# Mutations at the interface of a minibinder and a flavin reductase

The surface that the binder covers on its target, a flavin reductase family protein from Streptomyces, consists of partly hydrophobic strands bordered by loops, helices and several arginines.

Target sequence: MTASDIAPVRARRTALADEDGLREVFATFATGVTVVAATDPSTGRPFGFTTSSFTSVALDPPLILLGVDHAHPVWARVRDRRYWSVNVLAERHTTADPPGDGLPAPDWSPSPHGAPVFDGALAWLECSLEAEHRMGGRLIVVARVGHLDTHAPGRPLVRFRDRRGTFTT

Starting sequence of the 84-residue minibinder: MSKKEIFIQRLAALYRQYLALRQSGQLDDEARKRIMETALELYEEYGQEDSDAQMLFFFFIDEVGDDSFGSGAASDFMKRLLRR

All structures and binding effects described here are computed rather than measured. Each design is made from, and compared with, the current lead, which is initially the starting sequence.

## D67N

Following D67N, predicted binding is enhanced, and this design becomes the current lead. The binder's loop aspartate lies near the like-charged target E19. Asparagine instead rests against target F49 and T51 and hydrogen-bonds to H72 and the T50 backbone, suggesting that a neutral amide suits this site.

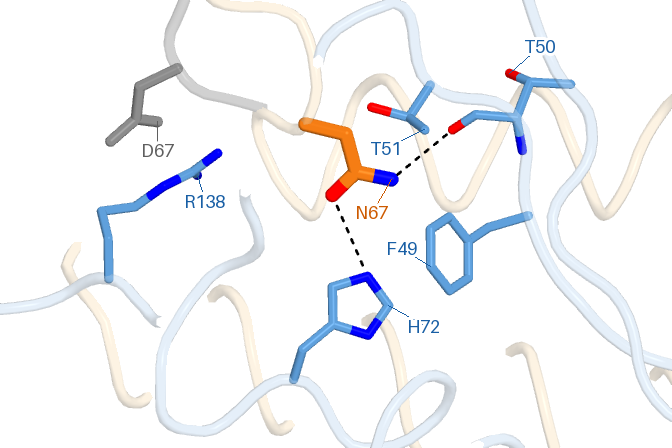
D67N, with the old side chain overlaid in gray, the new one in orange and target F49, T50, T51, H72 and R138 in blue. Throughout, dashed lines are the polar contacts of just the one model drawn; only those that persist from model to model count as bonds in the text.

## G70W

The G70W variant's modelled affinity probably sinks below that of the current lead. Glycine only grazes target R23 and R159, whereas tryptophan lies against R159. Binder S68 loses its own packing there, so the ring may crowd the loop.

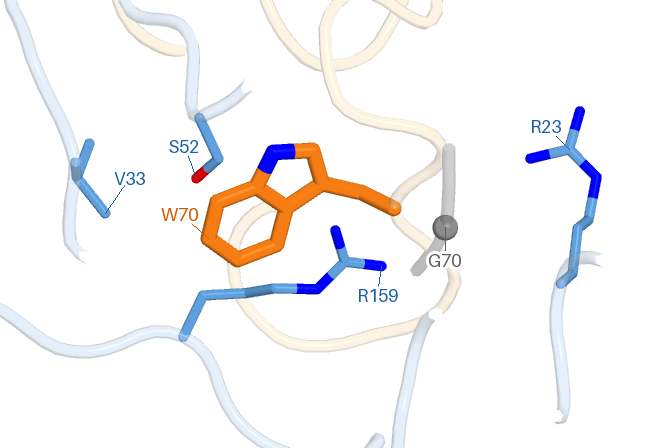
G70W beside target R23, V33, S52 and R159.

## S68R

With S68R in place, the binder is predicted to underperform the current lead. Serine hydrogen-bonds to the target's S52 backbone. Arginine reaches target F26 and S53 instead, but brings a positive charge close to R159, a plausible source of repulsion.

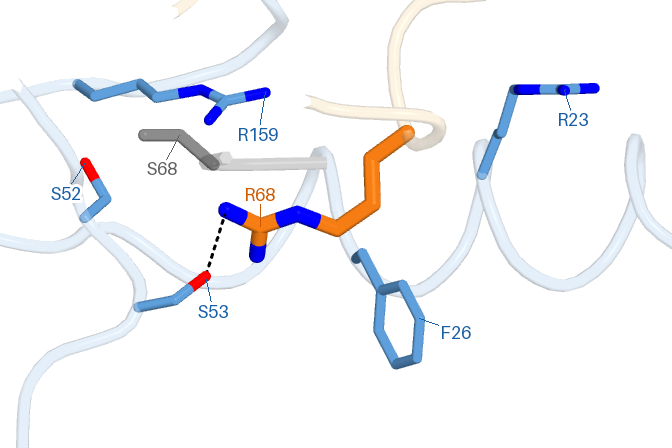
S68R near target F26, S52, S53 and R159.

## D66T and R80M

Following D66T and R80M, computed binding is reduced. Threonine gives up the loop aspartate's salt bridge with target R23 and backbone hydrogen bond to R138. In binder helix 4, R80 only brushes target A96, and methionine finds no stable partner. The loop change seems the likelier cause, although it is not isolated.

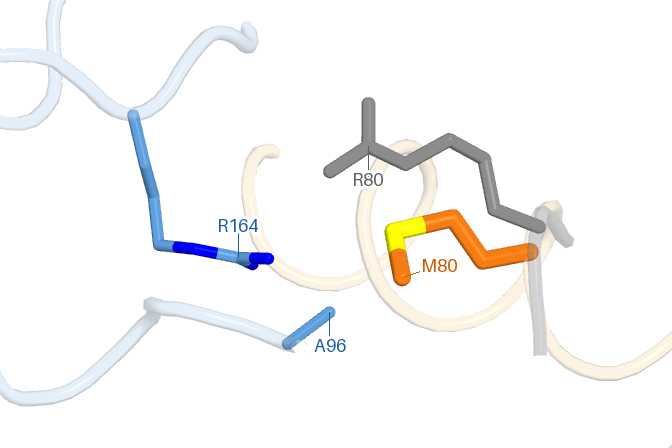
R80M with target A96 and R164.

## N67Y

The N67Y variant's predicted affinity probably falls below the current lead's. Tyrosine retains target F49 and H72 and adds V68 and D69, but loses asparagine's contacts with T51 and the T50 backbone. A compact polar fit may matter more here than added surface.

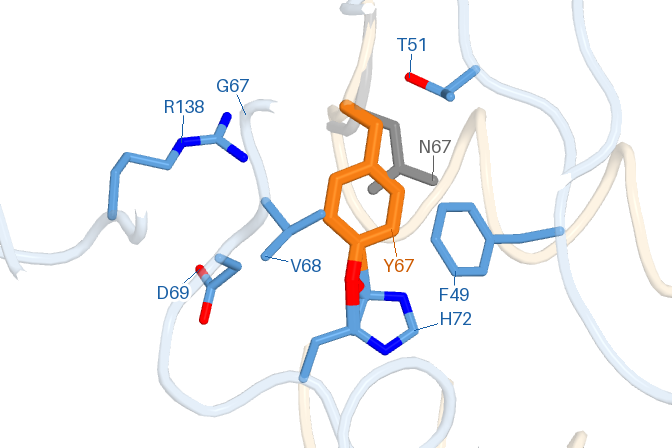
N67Y among target F49, T51, V68, D69 and H72.

## S68G and F77M

With S68G and F77M in place, the modelled binder appears weaker than the current lead. Glycine loses serine's hydrogen bonds to target S52 and R159 and may loosen the loop. Methionine shifts the helix 4 contact from target T95 to T94. Either mutation could be responsible.

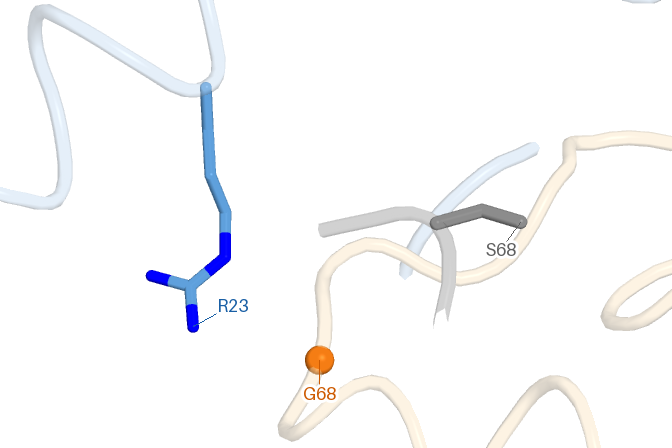
S68G near target R23.

## M36L and G70K

Following M36L and G70K, predicted binding is reduced. In binder helix 2, leucine keeps methionine's contact with target P73 but loses H72. Lysine adds hydrogen bonds to the backbone of target F26 and F29, yet lies against the positive R159. The two effects cannot be separated.

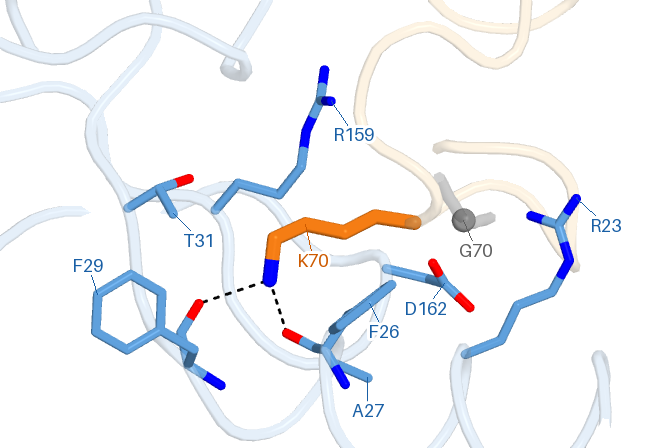
G70K beside target F26, F29 and R159.

## M36R and M55L

The M36R/M55L variant's computed affinity probably drops below the current lead's. Arginine trades packing on target H72 for a salt bridge with D69, while leucine, in binder helix 3, keeps target P106 but loses H93. The new charge pair may not repay the packing that the methionines supply.

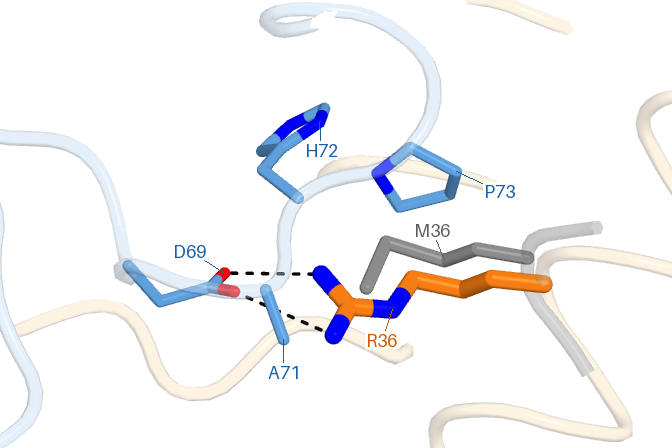
M36R with target D69, A71, H72 and P73.

## F69D

With F69D in place, the binder is expected to fall far short of the current lead. The loop phenylalanine nestles against target F26 and R138, whereas aspartate merely skims R23. Lost aromatic packing is a likely explanation.

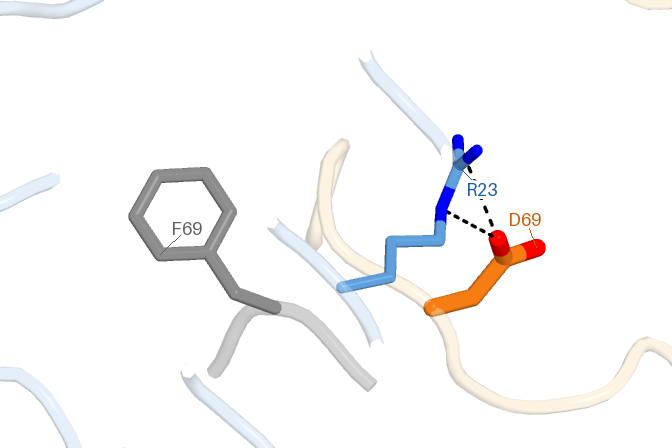
F69D near target R23.

## I61A

Following I61A, predicted binding is essentially unaltered, and the current lead is retained. Isoleucine in helix 3 touches target F49 and V74. Alanine keeps F49 and gains a backbone hydrogen bond to target H72, while binder F57 takes up target V74, perhaps compensating.

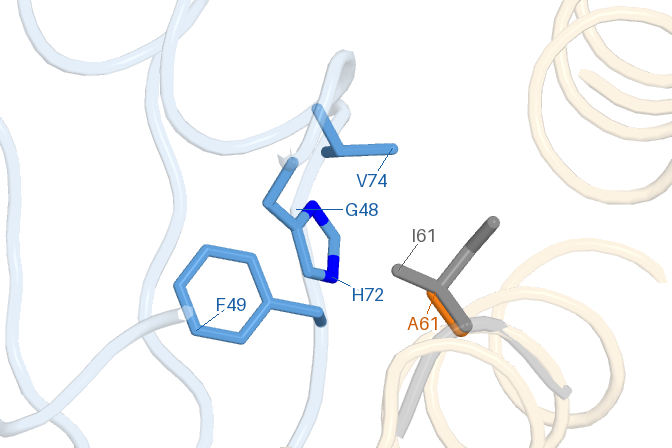
I61A beside target G48, F49, H72 and V74.

## Y43R

The Y43R variant's modelled affinity probably sinks below the current lead's. Arginine in helix 2 preserves tyrosine's contacts with target P46 and F47 and adds a salt bridge to D40. However, binder Q48 loses its hydrogen bonds to target D40 and T43, suggesting that arginine displaces a useful neighbor.

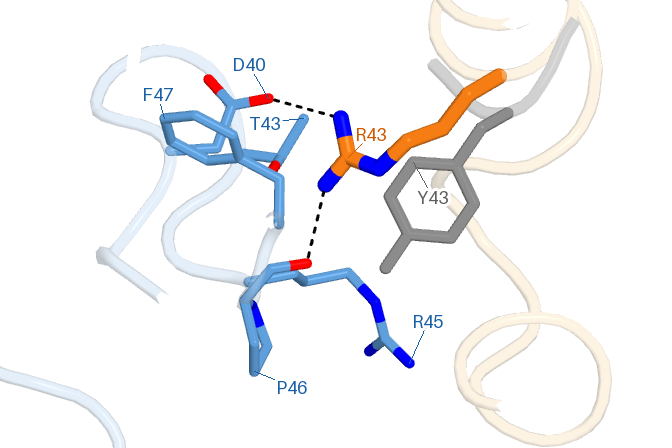
Y43R among target D40, T43, P46 and F47.

## F69S

With F69S in place, the binder is predicted to trail the current lead by a wide margin. Packing on target F26 and R138 disappears, and binder N67 lets go of target T50 and T51. Since neutral serine fares like aspartate, the missing ring explains both results better than charge does.

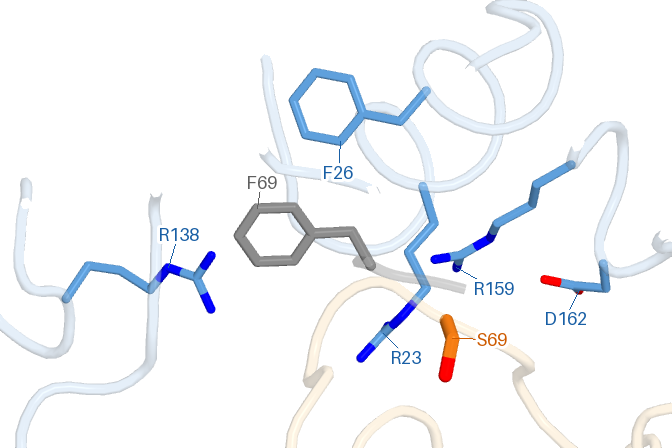
F69S with target F26, R138, R159 and D162.

## F77E

Following F77E, computed binding is enhanced, and the mutation joins D67N in the current lead. Phenylalanine in helix 4 leans on target T95, whereas glutamate forms a salt bridge with target R164. This polar edge appears to reward a complementary charge.

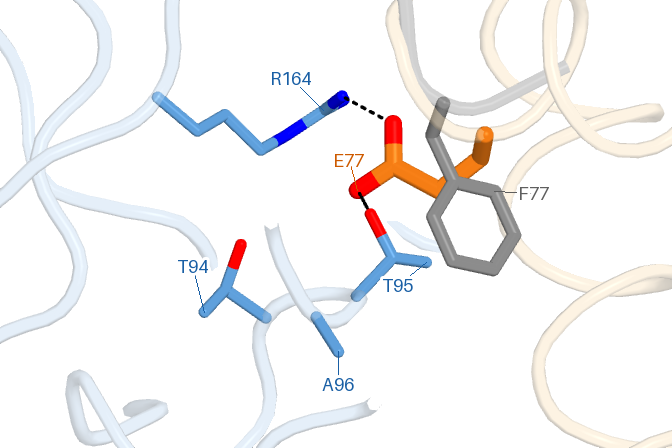
F77E beside target T94, T95, A96 and R164.

## S71Y and R80F

The S71Y/R80F variant's predicted affinity probably stays level with the current lead, which is kept. Tyrosine exchanges the loop serine's side-chain hydrogen bond to target D162 for packing on E24, A27 and D162. Phenylalanine loses the contact that binder R80 now makes with target T95. Gains and losses may cancel.

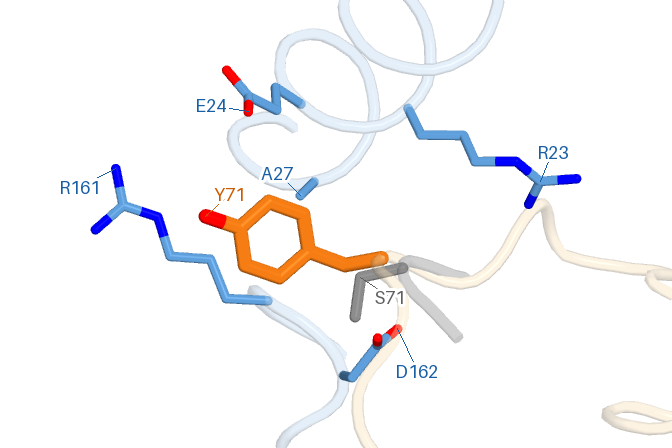
S71Y near target E24, A27 and D162.

## D52E and R80W

With D52E and R80W in place, the modelled binder appears to outbind the current lead, and both are carried forward. In helix 3, aspartate scarcely reaches target A105, but the longer glutamate touches L103 and hydrogen-bonds to its backbone. Tryptophan leaves target T95 to lie along the P99 to L103 loop, hydrogen-bonding to the G100 and D101 backbone. Both mutations engage this loop, so neither can take sole credit.

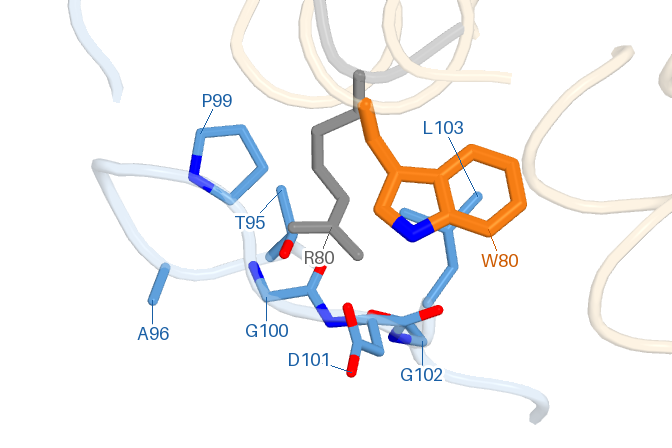
R80W with target T95 and residues P99 to L103.

## D66Y and W80I

Following D66Y and W80I, predicted binding is sharply reduced. Tyrosine rests on target R138 but forfeits the salt bridge to R23. Of tryptophan's contacts, isoleucine keeps only target L103. Both losses plausibly contribute.

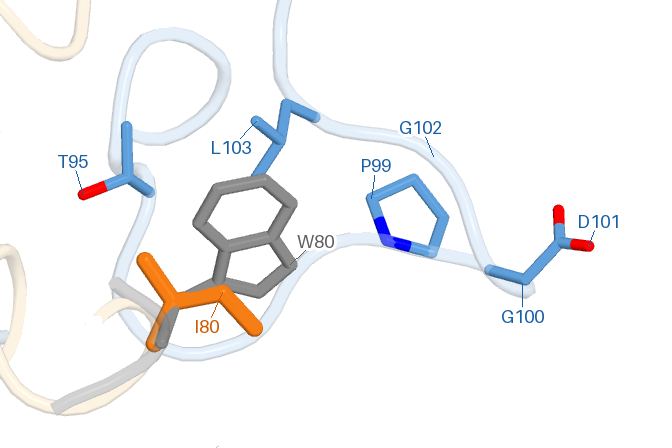
W80I beside target P99, G100, D101, G102 and L103.

## E49D and S68G

The E49D/S68G variant's computed affinity probably sinks far below the current lead's. In the loop before helix 3, aspartate turns packing on target R45 into a salt bridge. Glycine again loses the hydrogen bonds to target S52 and R159, and binder N67 loses its bond to target T50. Both designs containing S68G fare worse, which implicates it without isolating it.

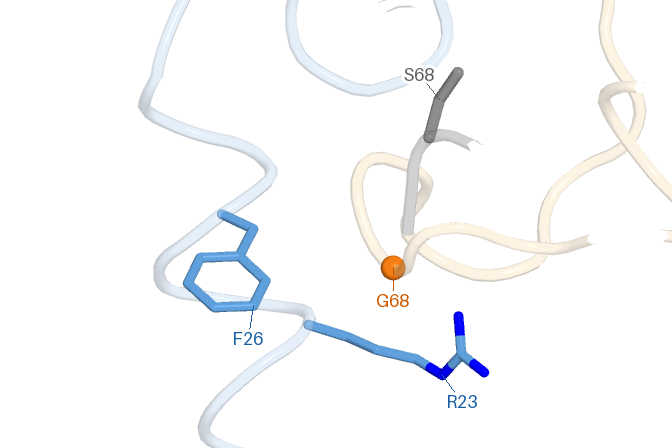
S68G with target R23 and F26.

## What the target wants from a binder

The best design overall carries D52E, D67N, F77E and R80W. It has a confidently modelled interface and is predicted to bind far better than the start.

Final sequence: MSKKEIFIQRLAALYRQYLALRQSGQLDDEARKRIMETALELYEEYGQEDSEAQMLFFFFIDEVGDNSFGSGAASDEMKWLLRR

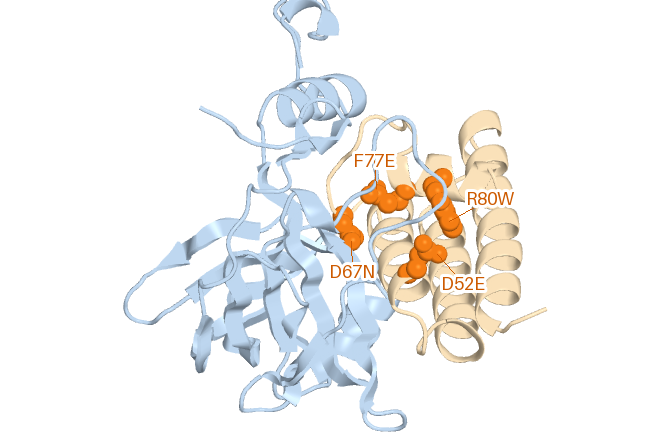
The final complex, with the target in pale blue, the binder in pale orange and side chains that differ from the start as orange spheres.

The predictions favor a hydrophobic center surrounded by well-fitted polar contacts. Binder F58, never varied here, covers target V35, F47, F49 and F118, while nearby binder I61 tolerates alanine. The following binder loop is more demanding. It prefers a neutral amide at 67, a small hydroxyl at 68 and, most clearly, phenylalanine at 69. Aspartate at 66 and glycine at 70 also seem worth keeping, although the evidence for 66 comes only from paired mutations.

In helix 4, the predictions favor glutamate at 77, opposite target R164. They also favor tryptophan at 80 together with glutamate at 52 in helix 3, both engaging the backbone of the target's P99 to L103 loop.

They disfavor small polar residues at binder position 69, bulky replacements at 67, 68 and 70, and new salt bridges that come at the expense of existing packing or hydrogen bonds.